The binder covers a patch of a Cro/Cl family transcriptional regulator where helices meet strands, a surface of hydrophobic side chains bordered by polar and charged ones. The binder is a 125-residue nanobody, numbered sequentially along its chain rather than by an antibody scheme. All structures and effects on binding come from computational modelling of the interface, and none is measured.

Target sequence: MDRIPLSDFVSKNGQEETAALFGINQSAISKALSIGRKITVIVHSDGRIEAEEIKPFPSQVNKPREPV

Starting nanobody: EVQLVESGGGVVQPGRSLRLSCAASGFTLSKDIMHWVRQAPGKGLEWIGNIFRRGFPLYNPSLKSLVTISRDDSTNTLYLQMNSLRAEDTAIYYCAREIRDNLYQQDPNIPDAYWGKGTLVTVSS

In the starting model, the binder's CDR2 lies against the target's helices. Its Phe52 contacts target Phe9 and Asn13, its Phe56 meets those two and Lys12, and its Arg54 rests on Asn13. Binder Arg53 forms a salt bridge with target Glu17.

On the strand side, binder Leu58 covers target Val43 and Ile49, while framework Trp47 lies over target Val43, Asp46 and Gly47. Also in the framework, Asn60 hydrogen-bonds to the backbone of target Ser45, Pro61 sits against target Met1, Asp2, His44 and Ser45, and Lys64 forms a salt bridge with target Asp2. This design is the current lead at the outset, and each variant is built on and compared with the lead of the moment.

P57A/Q105L is predicted to be beneficial and becomes the current lead. Neither position 57 in CDR2 nor position 105 in CDR3 keeps a consistent contact with the target before or after, so the contacts do not explain the gain. Removing a proline may let CDR2 settle differently, but either change could be responsible.

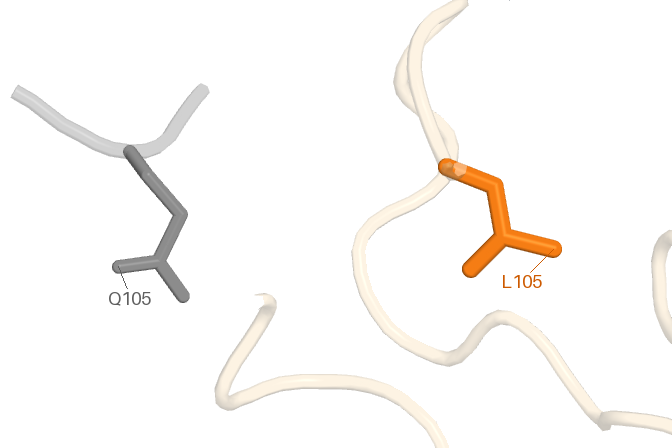
Q105L, with the old binder laid onto the new pose, shows the old side chain in gray and the new in orange; target residues, blue in these close-ups, are too distant to appear here. These views use one predicted model apiece and draw its polar contacts as dashes; the text counts only contacts that most of the models share.

R54H is predicted to be strongly deleterious. In the current lead, this CDR2 arginine lies against target Asn13 and Glu17, and with histidine the binder has no reliable placement. Histidine is shorter and mostly uncharged, so it probably lacks both the reach and the charge that suit a site beside a glutamate.

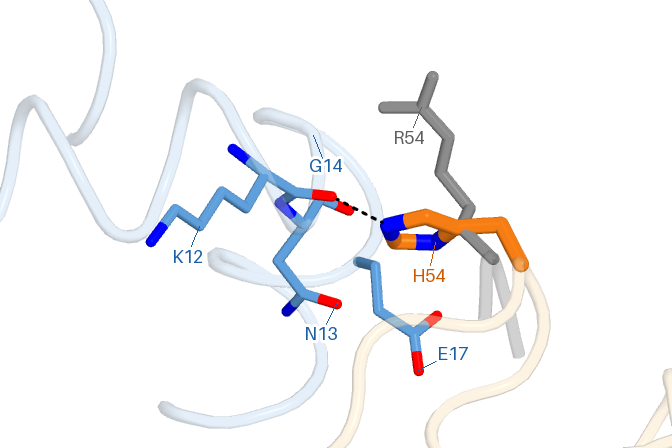
R54H is shown with target Lys12, Asn13, Gly14 and Glu17.

For F56D/Q106N, the predicted effect is severely deleterious. Binder Phe56 normally nestles against target Phe9, Lys12 and Asn13, whereas Gln106 in CDR3 only grazes target Gly47. The variant yields no dependable complex. Exchanging an aromatic ring for a short carboxylate beside target Phe9 seems the likelier cause, although this pair cannot separate the two changes.

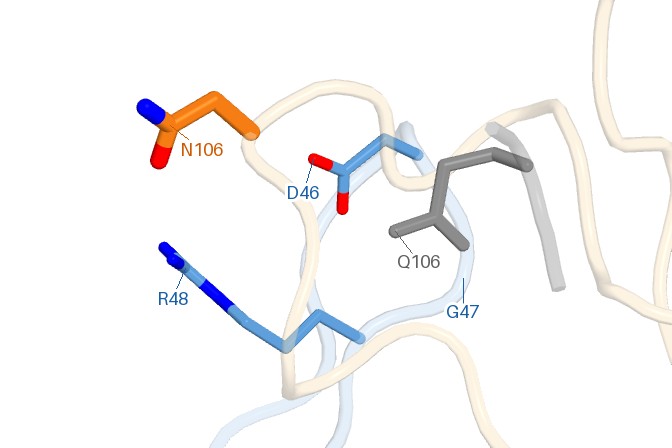
Q106N appears with target Asp46, Gly47 and Arg48, with the variant laid onto the earlier design's pose.

Y59M is predicted to be neutral and is not kept. Tyrosine and methionine at this CDR2 position both make only glancing contact with target Val43. Although it directly follows binder Leu58, the side chain appears to contribute little to the interface.

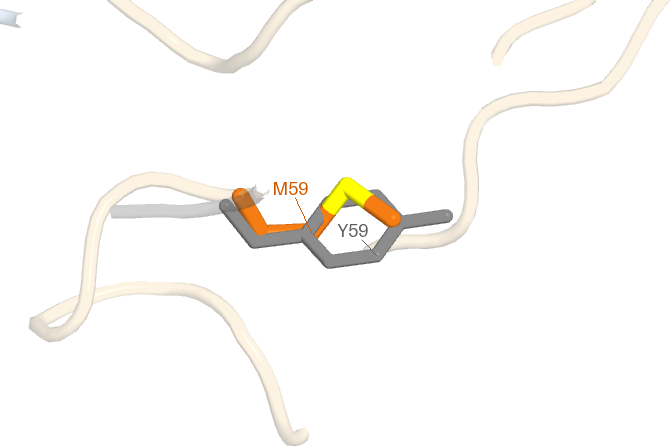
Y59M is shown with no target residue near enough to draw.

F56E, made alone, has a strongly deleterious predicted effect. The binder gives up the ring that meets target Phe9, Lys12 and Asn13, and its bound position becomes uncertain. A glutamate might in principle pair with that lysine, but it is costly to strip of water and covers a nonpolar surface poorly. The site seems to need packing more than an opposite charge.

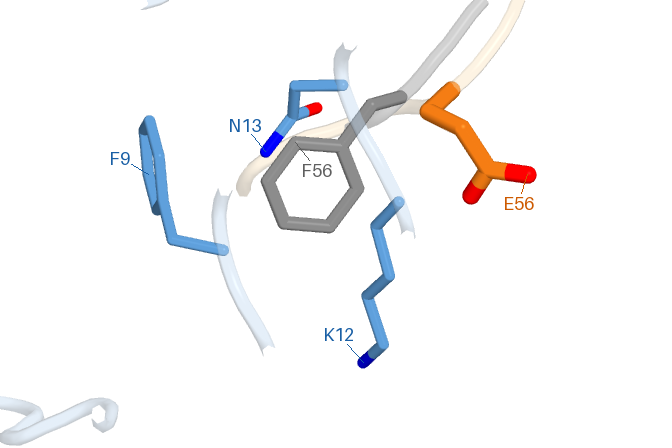
F56E is shown beside target Phe9, Lys12 and Asn13.

The prediction for F56Q/Q106N is also strongly deleterious. No clear binding mode replaces the one in which binder Phe56 covers target Phe9, Lys12 and Asn13 and binder Gln106 skims target Gly47. Glutamine resembles glutamate without the charge, which suggests that loss of the ring is the shared problem at position 56. A contribution from Q106N remains possible.

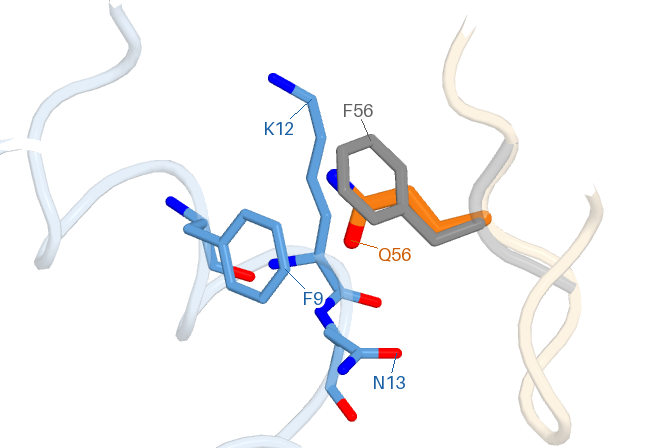
F56Q appears with target Phe9, Lys12 and Asn13, with the variant superimposed on the earlier design's pose.

F52T/R53N, a pair of adjacent CDR2 changes, is predicted to be highly deleterious. In the current lead, binder Phe52 spans target Phe9, Asn13, Leu21 and Ile49, and binder Arg53 pairs with target Glu17. The variant cannot be placed with confidence. Threonine is probably too small for that largely hydrophobic patch, and asparagine cannot form a salt bridge, so both changes may cost something.

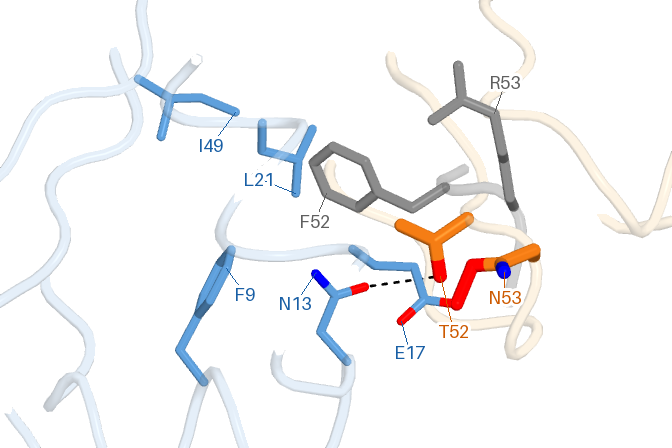
F52T/R53N is shown with target Phe9, Asn13, Glu17, Leu21 and Ile49.

On its own, R53N is predicted to be deleterious. The salt bridge from position 53 to target Glu17 disappears, and the asparagine finds no lasting partner. Binder Arg54 takes up a salt bridge with that glutamate, apparently without making up the difference. The loss is smaller than with F52T/R53N, implying that F52T adds damage of its own in that pair.

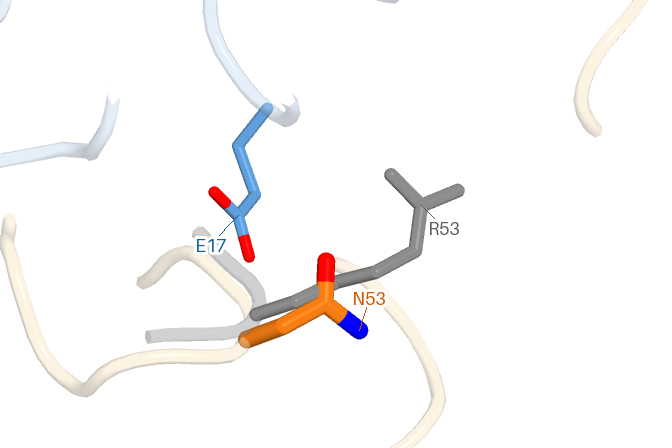
R53N is shown next to target Glu17.

A large deleterious effect is predicted for F52V/Y104D. Binder Phe52 contacts target Phe9, Asn13, Leu21 and Ile49, while Tyr104 in CDR3 has no regular contact in the current lead. With both replaced, the model finds no convincing arrangement. Valine is hydrophobic but may be too small to stand in for the ring, though the new charge at position 104 could also matter.

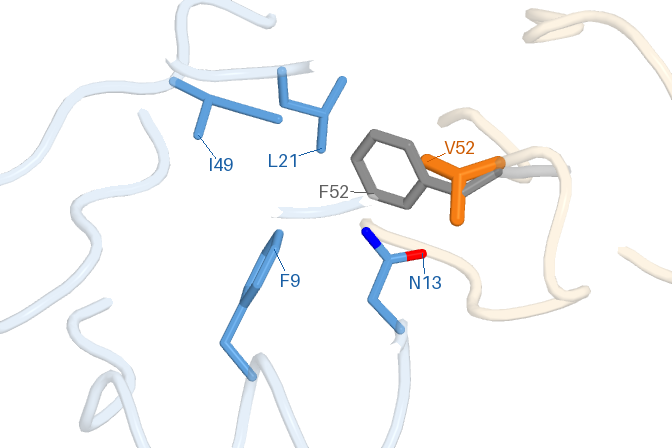
F52V appears with target Phe9, Asn13, Leu21 and Ile49, with the variant laid onto the earlier design's pose.

L103A/Q106G, both in CDR3, comes out neutral in the prediction and is not carried forward. Alanine gives up the contacts that binder Leu103 makes with target Leu21 and Ile49, and position 106 trades a faint touch on target Gly47 for one on Arg48. The leucine's packing therefore looks dispensable, unless the glycine offsets its loss. A hydrophobic contact seen in a model is not necessarily one the interface depends on.

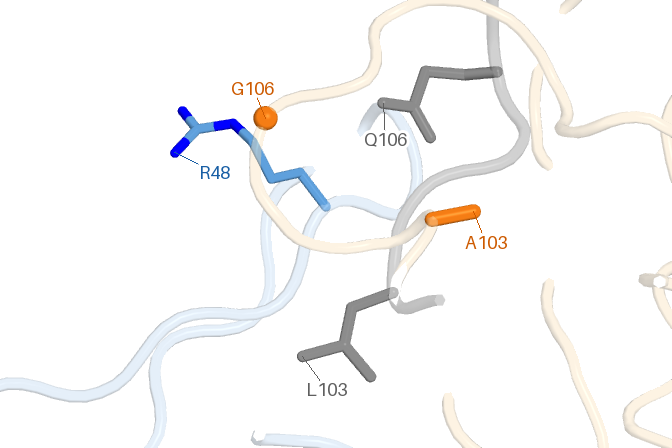
L103A/Q106G is shown with target Arg48, with the old binder laid onto the new pose.

F56Y/I110L is predicted to be beneficial, and both changes join P57A/Q105L in the current lead. Binder Tyr56 meets target Phe9, Lys12 and Asn13 just as phenylalanine does, and position 110 in CDR3 has no persistent contact with either side chain. Tyrosine preserves the ring and adds a hydroxyl that may suit the polar ends of the target's lysine and asparagine. No new hydrogen bond is seen, however, and an indirect effect of I110L cannot be excluded.

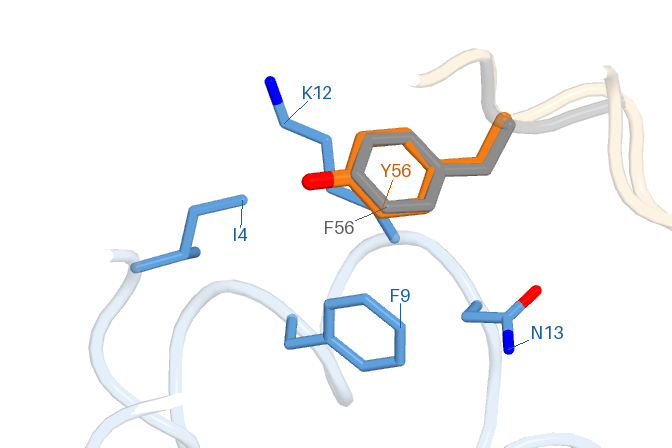
F56Y is shown with target Ile4, Phe9, Lys12 and Asn13.

With R54N/L58I, the predicted outcome is strongly deleterious. In the current lead, binder Arg54 lies along target Asn13 and Glu17, and binder Leu58 fits against target Phe9, Val43 and Ile49. The variant has no trustworthy docked position. Asparagine, like histidine earlier, takes length and charge from position 54, while isoleucine branches closer to the backbone and may fit the hydrophobic patch less well. Either could account for the loss.

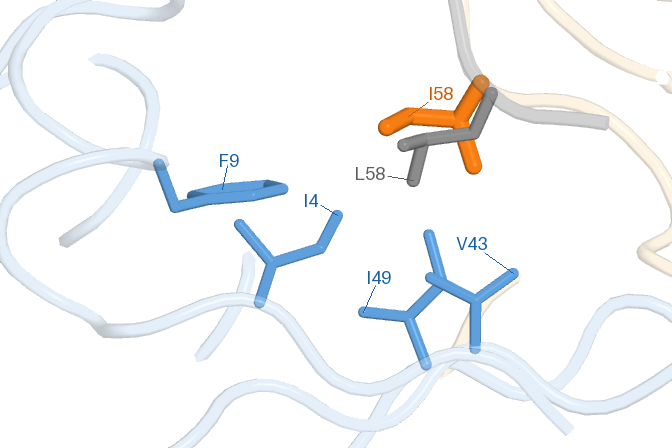
L58I is shown among target Ile4, Phe9, Val43 and Ile49.

Y56P is predicted to be severely deleterious. The ring facing target Phe9, Lys12 and Asn13 is removed, and the modelled complex is no longer well defined. Proline may also distort CDR2 by restricting its backbone. The simplest reading of all the variants at binder position 56 is that it needs an aromatic side chain.

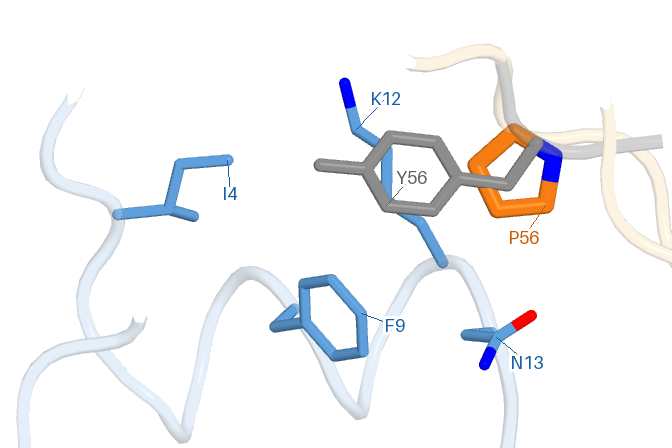
Y56P appears with target Ile4, Phe9, Lys12 and Asn13, with the variant superimposed on the earlier design's pose.

F52S/L58V likewise carries a large deleterious effect in the prediction. Binder Phe52 and Leu58 share target Phe9 and Ile49, with the former also reaching Asn13 and Leu21 and the latter Val43. Shrinking both leaves no reliable bound structure, probably because too little nonpolar surface remains to cover this patch. Their separate shares are unknown.

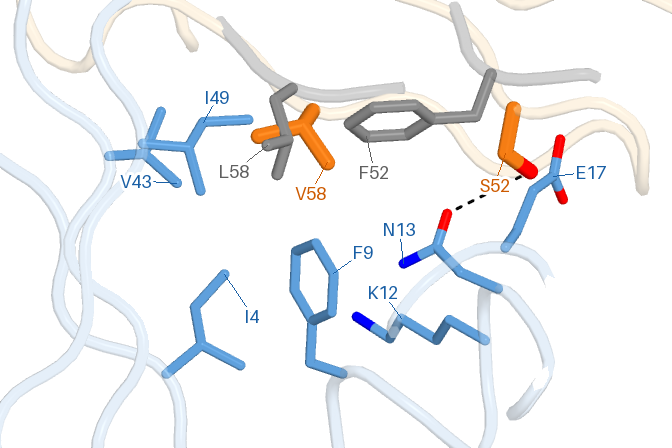
F52S/L58V is shown with target Ile4, Phe9, Lys12, Asn13, Glu17, Val43 and Ile49.

The single CDR3 change Q106D is predicted to be deleterious. Binder Gln106 just brushes target Arg48 in the current lead, and aspartate makes no sustained contact, despite the chance of pairing with that arginine. So small a contact hardly explains the result. Repulsion from nearby target Asp46 is one possibility, and would fit the tolerance of uncharged glycine in L103A/Q106G.

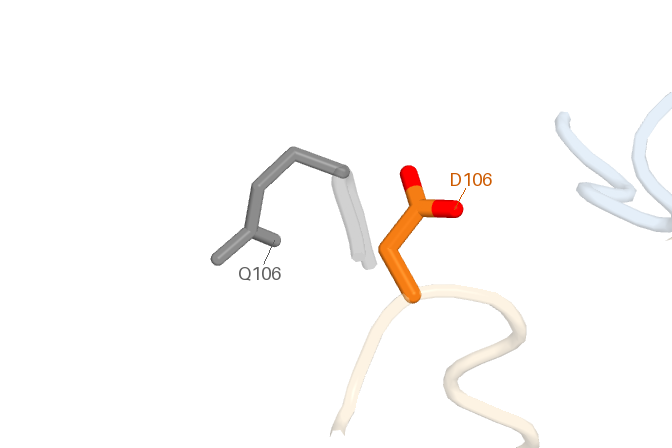
Q106D is shown with the old binder laid onto the new pose and no target residue close enough to draw.

For D101P, also in CDR3, the predicted effect is beneficial, and the variant becomes the current lead. Binder Asp101 only skims target Ala20, and proline lightly touches both Ala20 and Leu21. The larger differences lie elsewhere: binder Asn102 gains a hydrogen bond to the backbone of target Ile49, and binder Tyr104 settles against target Arg48, while binder Phe52 loses its contact with Ile49. Proline plausibly holds CDR3 in a shape that presents its neighbours to the target's strand.

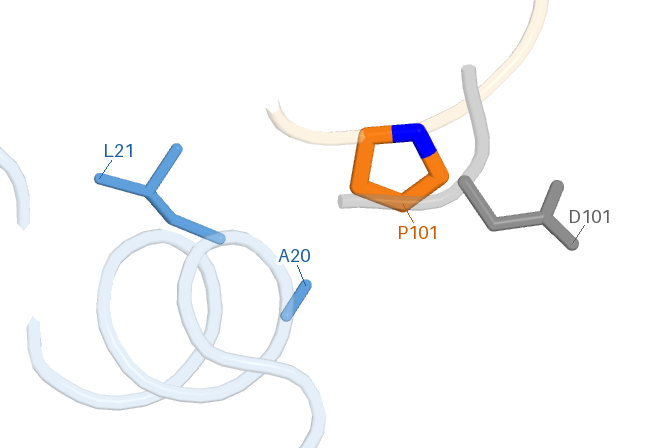
D101P is shown beside target Ala20 and Leu21.

The best design overall carries F56Y/P57A/D101P/Q105L/I110L. Together these changes are predicted to be strongly beneficial relative to the start, although the modelled interface is only moderately confident.

Final nanobody: EVQLVESGGGVVQPGRSLRLSCAASGFTLSKDIMHWVRQAPGKGLEWIGNIFRRGYALYNPSLKSLVTISRDDSTNTLYLQMNSLRAEDTAIYYCAREIRPNLYLQDPNLPDAYWGKGTLVTVSS

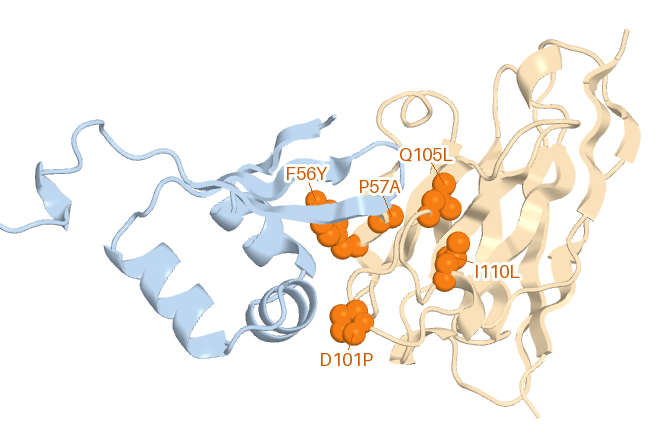
The whole final complex is shown with the target in pale blue, the binder in pale orange and the side chains that differ from the start as orange spheres.

Against this target, the predictions favor a CDR2 that covers the surface around target Phe9 with large hydrophobic side chains. That means phenylalanine at binder position 52, an aromatic ring at 56 and probably leucine at 58, which is only changed in pairs. They also favor long, positive side chains near target Glu17, with binder Arg53 making the salt bridge and binder Arg54 lying against target Asn13. Framework Trp47, Asn60, Pro61 and Lys64 hold the target's Val43 to Gly47 stretch and its N-terminus, though no variant tests them.

In CDR3, the predictions favor proline at 101. In the final model, binder Asn102 bonds to the backbone of target Ile49, binder Tyr104 lies across target Asp46, Gly47 and Arg48, and binder Leu105 and Gln106 contact target Asp46, the leucine also through a hydrogen bond between backbones. Binder positions 59 and 103 appear tolerant in the designs where they are changed. The predictions argue against a non-aromatic residue at 56, smaller side chains at 52, shorter uncharged replacements for either arginine, aspartate at 106 and, less certainly, β-branched residues at 58.